# Editing a nanobody against an archaeal formyltransferase

The starting design was a 122-residue nanobody, modelled against helices, strands and loops of phosphoribosylglycinamide formyltransferase 1 from an Altiarchaeales archaeon. All structures and binding effects described here were computed rather than measured.

Target sequence, possibly one domain of the protein: MKVHRMALAHGVKISGCTVMFVDEGKDTGPIIIQKAVPVLEDDTEDTLAERVMSAEKVAYSEALRLFGENRLQVLGDRVRILRKD

Starting nanobody, numbered sequentially rather than by an antibody scheme: QVQLVESGGGSVQAGGSLRLSCAASGSIFSIYNMGWYRQAPGKQRELVAAILSNGGTLYADFVKGRFTISRDNAKNTVYLQMNSLKPEDTAVYYCKAVRNRDGNPYSNIAYWGQGTQVTVSS

Predicted structure:
Amino acid sequence: MKVHRMALAHGVKISGCTVMFVDEGKDTGPIIIQKAVPVLEDDTEDTLAERVMSAEKVAYSEALRLFGENRLQVLGDRVRILRKD
Amino acid sequence: QVQLVESGGGSVQAGGSLRLSCAASGSIFSIYNMGWYRQAPGKQRELVAAILSNGGTLYADFVKGRFTISRDNAKNTVYLQMNSLKPEDTAVYYCKAVRNRDGNPYSNIAYWGQGTQVTVSS
């Protein structure tokens, strides 16, 4: 929530979400998917947070699907998404 | 080639816990992305949890913090700790290993175990 308040306060036009791996006891991990979301003129903290949360759910479902399709390639701390056959 | 053998399944009352293991042999385990899937009678096989070769984890939405996937590369084993089990968790649980291939963006090879039965009674 605080992140969304700061984005609105600074007039940011684009925000986003990140789907990462998180080891137990860590706050960060390798990024699988990032999604950009627009910050709308009429946004409040709640409407922006809701849009980001919706994008996060979609991105996470996509990451699970990509794993199921064998399309996640690990390159050190990064993850590459392979093309479909 | 890699062979995968699941173990740790069994019968348990609702609210109980089980720890599944999947032992891998035949290849360098540390380069594999690993996953647990499950299939209940009459349903499609579904992803439960995945752990990538760098240790990153993914969980299906229905897990809701009840299961934890982990790996021990020294023992060539991936685990699924299942807590707060429900009757709807009853299924055959399968281990999956996916080998990453450098230089070929179209070819990650997947291997499957034979499965271990988990039964959760009311």
């Amino acid at each position: 929530m605080k992140v969304h308040r700061m984005a609105l306060a600074h007039g940011v036009k684009i925000s986003g979400c990140t789907v990462m791996f998180v080891d137990e006891g860590k706050d960060t991990g390798p990024i699988i998917i990032q999604k950009a979301v627009p910050v709308l003129e009429d946004d409040t903290e709640d409407t922006l947070a809701e849009r980001v949360m919706s994008a996060e759910k979609v991105a996470y479902s996509e990451a699970l699907r990509l794993f199921g399709e064998n399309r996640l390639q690990v390159l050190g701390d990064r993850v590459r998404i392979l093309r479909k056959d | 080639q890699v062979q995968l053998v699941e173990s740790g399944g069994g019968s348990v009352q609702a609210g109980g816990s089980l720890r599944l293991s999947c032992a891998a042999s035949g290849s360098i385990f540390s380069i594999y992305n690993m996953g647990w899937y499950r299939q209940a009678p009459g349903k499609q096989r579904e992803l439960v949890a995945a752990i990538l070769s760098n240790g990153g984890t993914l969980y299906a939405d229905f897990v809701k913090g009840r299961f934890t996937i982990s790996r021990d590369n020294a023992k060539n084993t991936v685990y699924l700790q299942m807590n707060s089990l429900k009757p709807e968790d009853t299924a055959v649980y399968y281990c999956k290993a996916v080998r990453n291939r450098d230089g070929n963006p179209y070819s990650n090879i997947a291997y499957w175990g034979q499965g271990t039965q988990v039964t959760v009674s009311s």

The binder's Y37, L47, A50 and L52 gathered around target F67, with L52 also reaching target F21 and V74. Nearby, binder L58 lay against target F21, I32, Y60 and A63. In the binder's CDR1 loop, N33 hydrogen-bonded to the backbone of target L72, while CDR3 met a more polar patch that included target N70, Q73, R83 and D85. Each round edited the template, meaning the best design so far.

Round 1. L58→G, P105→V and A110→E were predicted to strengthen binding greatly, and all three entered the template. Glycine gave up the leucine's packing, but neighbouring binder T57 gained a backbone-to-backbone hydrogen bond with target V22, perhaps because CDR2 could now approach that strand. Binder E110 bonded to target N70, while V105 made no lasting contact. No one edit could be given the credit.

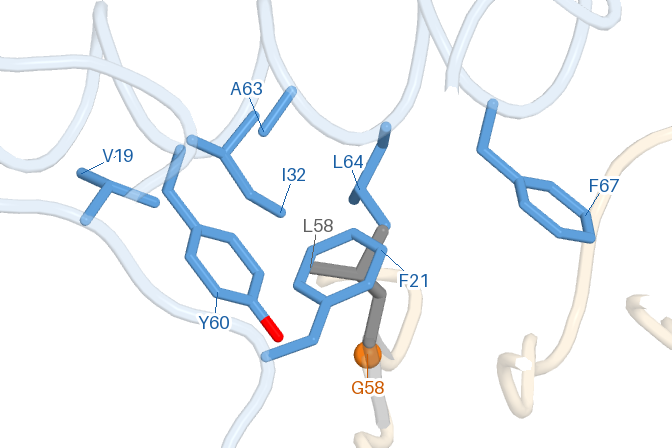
L58→G near target F21, Y60 and L64, with the old side chain gray, the new residue orange and target residues blue. In every panel, a dashed line is a polar contact in that particular model; only those that persist from model to model count as bonds in the text.

Round 2. G56→M and R101→L were predicted to be very harmful. Binder G56 had grazed target F21, V22 and D23, and the backbone of binder R101 had bonded to target Q73. The variant could not be placed reliably. Leucine can make the same backbone bond, so crowding by methionine was one plausible cause.

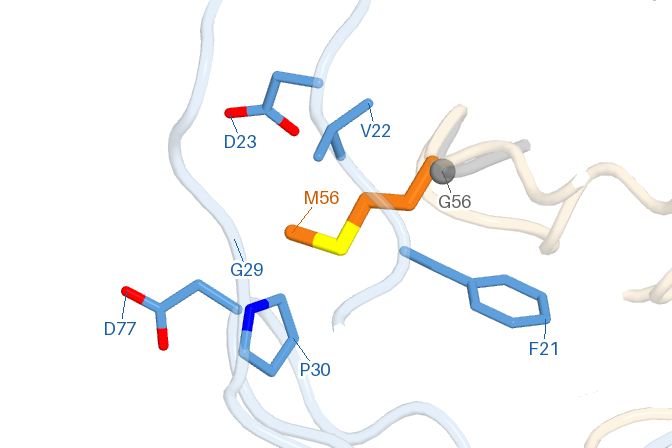
G56→M beside target F21, V22 and D23.

Round 3. N54→H and G56→F were predicted to weaken binding sharply. Histidine rested on target V74 as asparagine had, and phenylalanine spread across target F21, V22, D23, G29 and P30. The added packing did not explain the loss, though the loop may have needed glycine's backbone freedom.

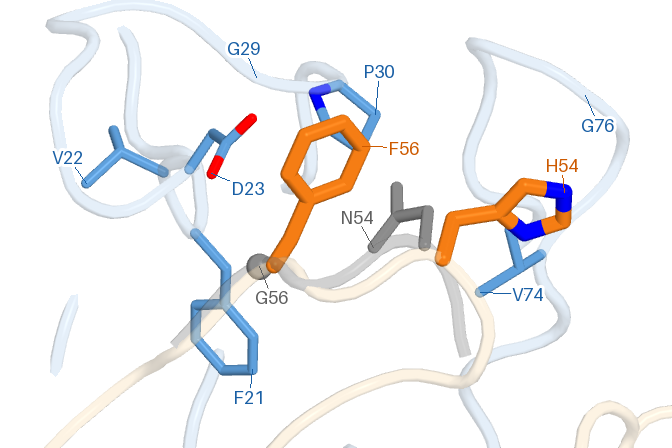
G56→F and N54→H with target F21, D23, P30 and V74.

Round 4. G58→W, N100→S and Y106→H were predicted to be very harmful, leaving no dependable bound arrangement. In the template, binder N100 had bonded to the backbone of target V74, and binder Y106 to target D85. Shorter side chains may have missed those partners, and tryptophan may have been too large for position 58.

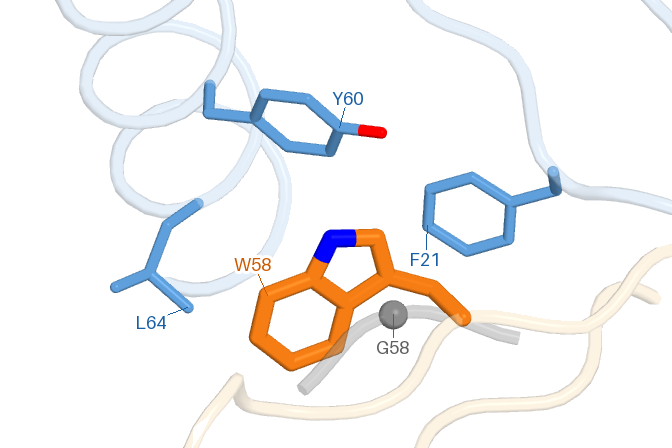
G58→W beside target F21, Y60 and L64.

Round 5. G56→W and E110→Q were predicted to weaken binding greatly. Glutamine kept the bond to target N70, and tryptophan lay against target D23, I32, Y60, A63 and L64. CDR3 gained some contacts, but binder T57 and N100 lost their bonds to the backbones of target V22 and V74, suggesting that the large ring shifted the binder.

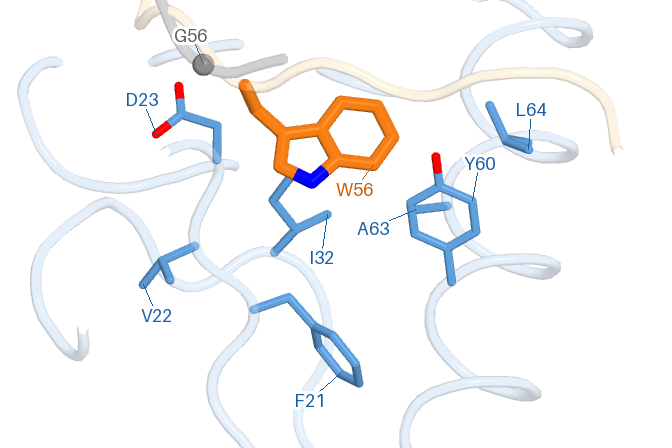
G56→W among target D23, I32, Y60, A63 and L64.

Round 6. N108→Y with E110→A was predicted to be very harmful. Tyrosine added a hydrogen bond to target N70, while alanine lost the one glutamate had made. Binder K96 gained a bond to the backbone of target G68, but binder N100 let go of target V74. These trades did not clearly account for so large a drop.

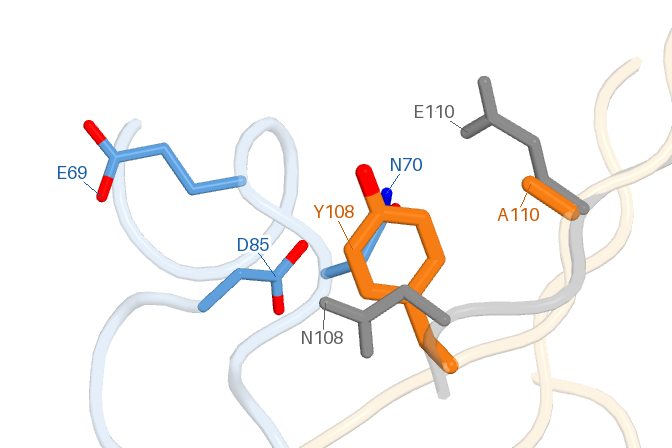
N108→Y and E110→A near target E69, N70 and D85.

Round 7. G58→A and Y106→P were predicted to weaken binding severely. Alanine's methyl group settled against target F21, while proline lost the tyrosine's hydrogen bond and packing with target D85. Binder N100 moved from target V74 to N70 and L82. Either the added methyl or a reshaped CDR3 could have been responsible.

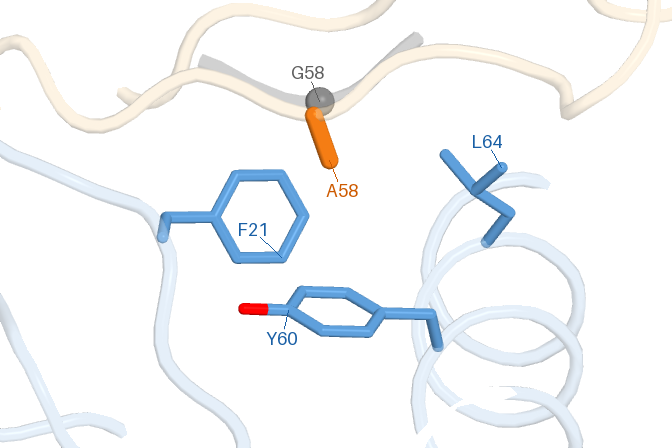
G58→A with target F21, Y60 and L64.

Round 8. N33→A and G35→K were predicted to be very harmful, and the binder's placement became uncertain. Alanine had no side-chain group to replace asparagine's bond to the backbone of target L72. Lysine put a long, charged chain where glycine had just brushed target F67, probably a poor match for that hydrophobic spot.

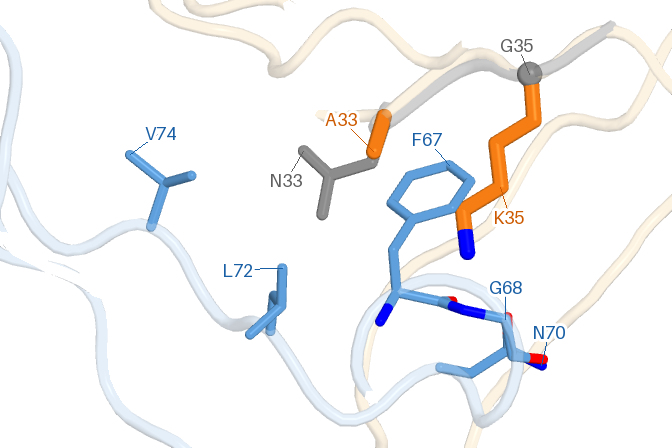
N33→A and G35→K overlaid on the template's pose, near target F67 and L72.

Round 9. L52→K, G58→V and N104→R were predicted to weaken binding greatly, with no convincing complex. Binder L52 had nestled among target F21, F67 and V74, where burying a charge would likely be costly. Valine added a branched side chain at position 58, while the replaced N104 had had no regular partner.

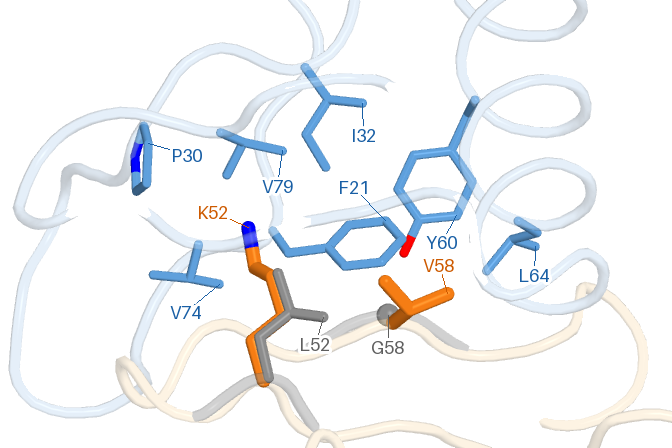
L52→K and G58→V overlaid on the template's pose, near target F21, Y60 and V74.

Round 10. S53→D, N100→F and N108→G were predicted to be very harmful, and no reliable fit emerged. Aspartate brought a charge near hydrophobic target V74, which serine had only skimmed. Phenylalanine lacked the amide that had bonded to that valine's backbone, and glycine removed a side chain that had rested on target N70. Any of these could have contributed.

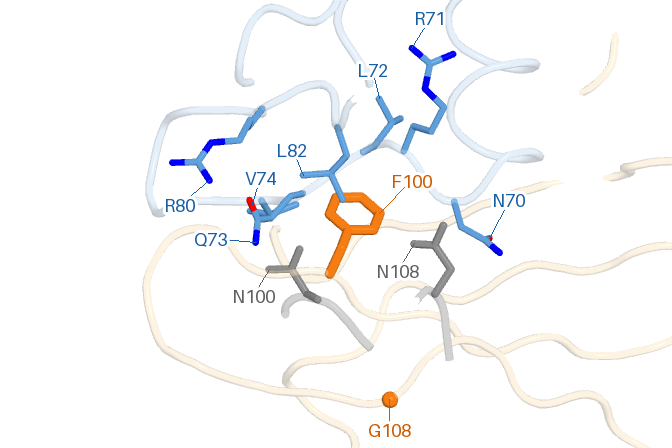
N100→F and N108→G overlaid on the template's pose, near target N70, V74 and L82.

Round 11. G58→R and D102→H were predicted to weaken binding sharply. Both original residues had made only glancing contacts, glycine with target F21, Y60 and L64, and aspartate with target Q73. The variant gave no trustworthy structure, but arginine's size and charge seemed ill suited to that largely hydrophobic patch around target F21.

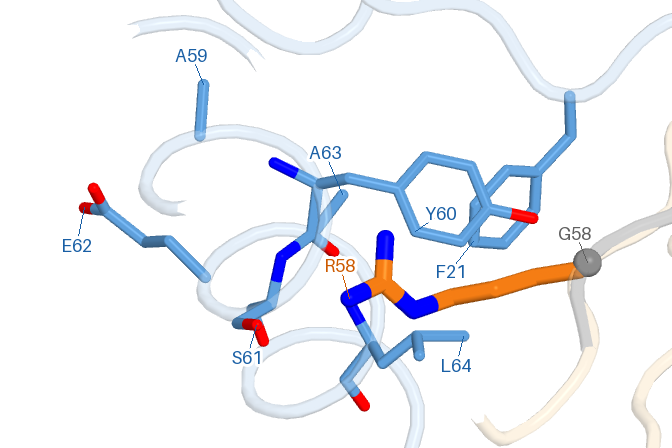
G58→R overlaid on the template's pose, near target F21, Y60 and L64.

Round 12. L52→A, G56→Y and V98→S were predicted to be very harmful, leaving the binder without a clear position. Two edits trimmed side chains that had packed against the target, L52 on its hydrophobic patch and V98 on its N70. The third added a ring near target V22, so lost packing and crowding may have combined.

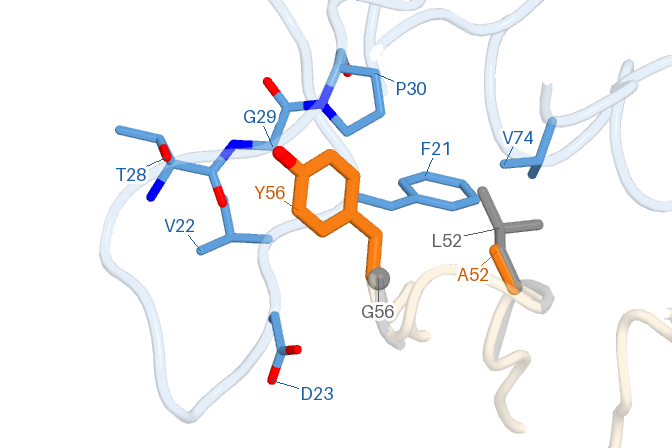
L52→A and G56→Y overlaid on the template's pose, near target F21, V22 and V74.

Round 13. G58→Y and Y106→K were predicted to weaken binding greatly, and the complex could not be modelled with confidence. Lysine might in principle have paired with target D85, the old tyrosine's partner, but no benefit showed. A ring at binder position 58 may have obstructed the approach to target F21 and V22.

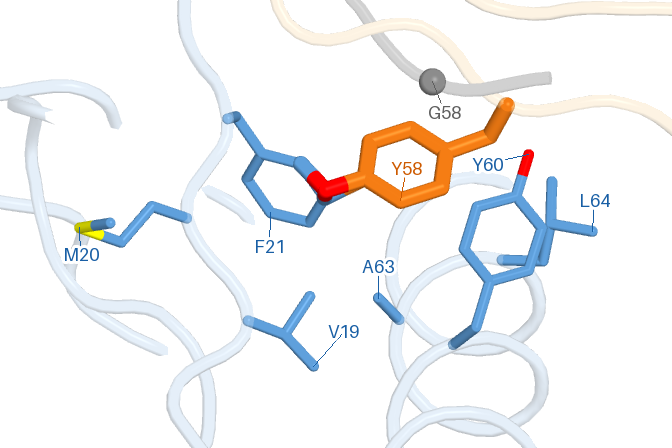
G58→Y beside target F21, Y60, A63 and L64.

Round 14. L52→E and G58→T were predicted to be very harmful, again without a settled placement. Glutamate put a negative charge where leucine had met target F21, F67 and V74, and threonine added polar bulk near target F21 and L64. Both plausibly conflicted with this hydrophobic surface.

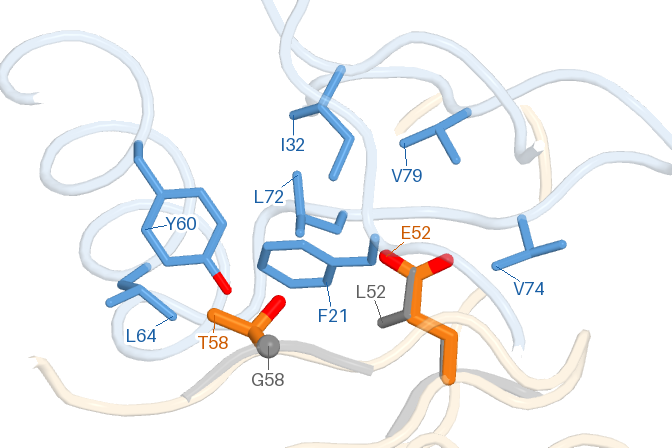
L52→E and G58→T overlaid on the template's pose, near target F21, L64 and V74.

Round 15. L52→F, G55→Y and N104→L were predicted to weaken binding severely, and the new contacts could not be read reliably. Binder G55 had only grazed target V22 and D23, and binder N104 had had no steady partner. Phenylalanine kept position 52 hydrophobic, so shape may also matter there, although the other edits could have caused the loss.

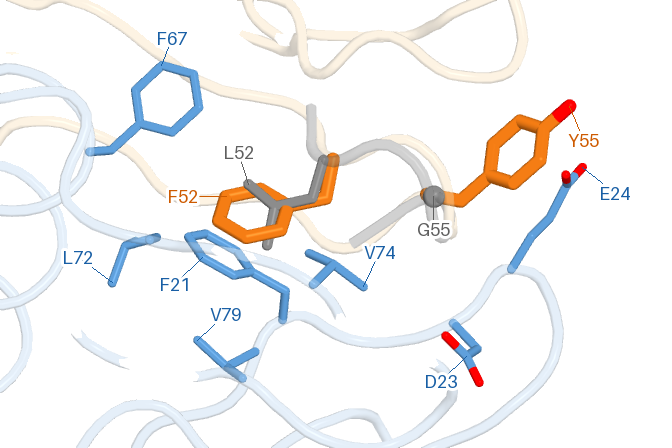
L52→F and G55→Y with target F21, D23, F67 and V74.

Round 16. G55→R and Y59→F were predicted to be helpful, and both joined the template. Binder F59 kept the bond to target Y60, which ran through its own backbone and needed no hydroxyl. Arginine lightly touched target V22, D23 and E24, and binder N54 regained a bond to the backbone of target G76. Attraction to the two acidic residues may have helped, though no salt bridge appeared.

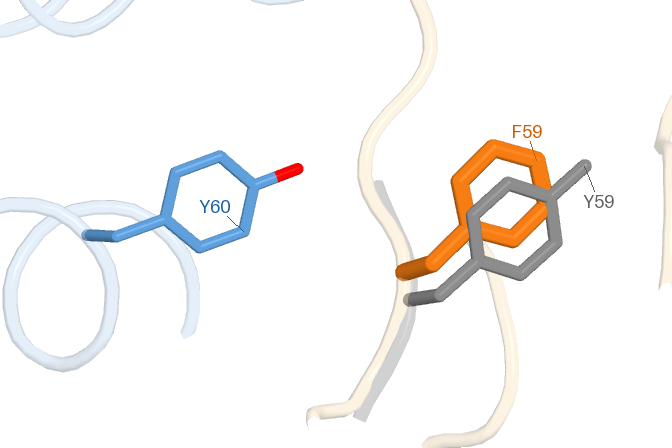
Y59→F beside target Y60.

Round 17. N33→R and G35→P were predicted to be very harmful, with no credible bound structure. Arginine was probably too long to reproduce asparagine's bond to the backbone of target L72. Proline, replacing a glycine at the edge of target F67, may have distorted the binder's own strand.

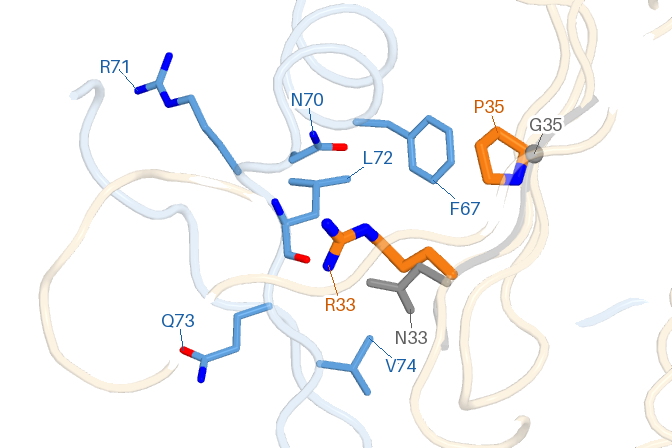
N33→R and G35→P overlaid on the template's pose, near target F67 and L72.

Round 18. R55→G and Y106→D were predicted to weaken binding. Restoring glycine removed the positive charge near target D23 and E24. Binder Y106 had no stable contact in this template, and its replacement sat just within reach of target D85. Lost attraction and new repulsion between aspartates were both reasonable explanations.

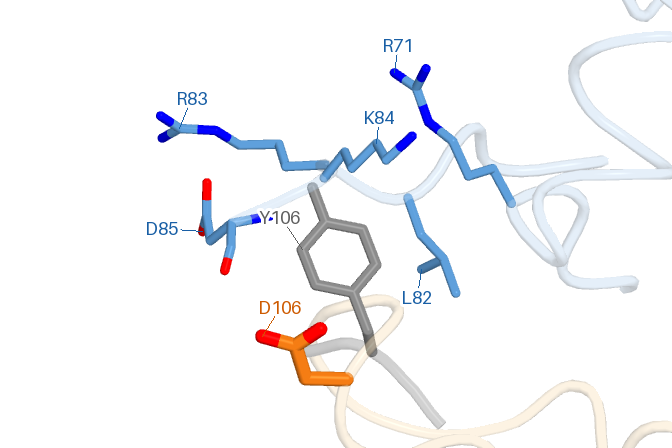
Y106→D near target R83, K84 and D85.

Round 19. V98→Q and N108→P were predicted to strengthen binding, and both were kept. Glutamine retained valine's contact with target N70 and also reached target F67, packing against it and bonding to its backbone. Proline sat on target N70, which asparagine had only brushed in this template. Binder R99 and N100 gained bonds to that same residue, and N100 met target L82. These gains apparently outweighed the contacts lost by binder K96 with target F67 and binder N100 with target V74.

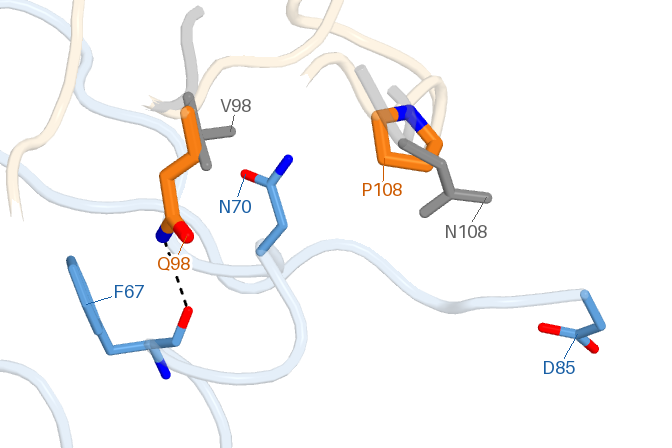
V98→Q and N108→P with target F67, N70 and D85.

The design from round 19 was the best overall and was predicted to bind far better than the start. It carried G55→R, L58→G, Y59→F, V98→Q, P105→V, N108→P and A110→E. In its confidently modelled interface, binder G103 and N104 also bonded to target R80, and binder Y106 lay against target N70, R71 and K84 while bonding to the backbone of target E69.

Final sequence: QVQLVESGGGSVQAGGSLRLSCAASGSIFSIYNMGWYRQAPGKQRELVAAILSNRGTGFADFVKGRFTISRDNAKNTVYLQMNSLKPEDTAVYYCKAQRNRDGNVYSPIEYWGQGTQVTVSS

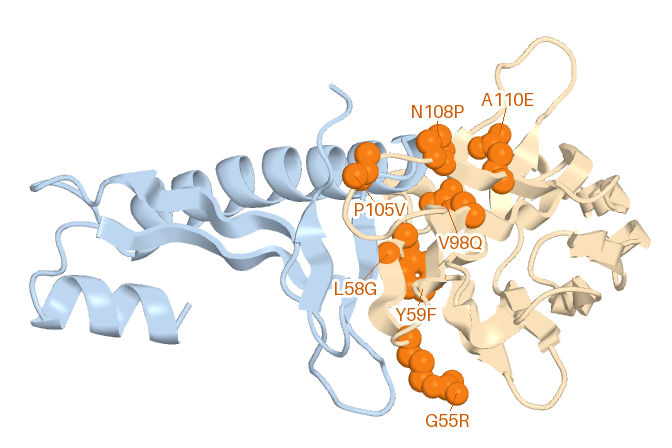
The final complex, with the target pale blue, the binder pale orange and side chains that differ from the start as orange spheres.

Because edits always came in groups, what this target wants at any one position remains an inference. The predictions favored hydrophobic cover for target F21, L64, F67 and V74, supplied by binder L47, A50 and L52. Leucine was preferred at position 52, where variants with smaller, aromatic or charged residues all fared much worse. They also favored glycine at binder positions 56 and 58, flanking the T57 that paired with the backbone of target F21 and V22. Arginine at binder position 55 appeared to suit the acidic loop beside that strand.

On the polar side, the predictions favored amides that could reach the target's backbone: binder N33 to target L72, N54 to G76, Q98 to F67 and N100 to N70. Target N70 was the hub for CDR3, also meeting binder R99, Y106 and P108. The changes to avoid were bulk at binder position 56, any side chain at 58, lysine or proline at 35 together with loss of N33, and probably an acid facing target D85. Extra packing alone was a poor guide, and the best predicted binding came with a close backbone fit beside an intact hydrophobic patch.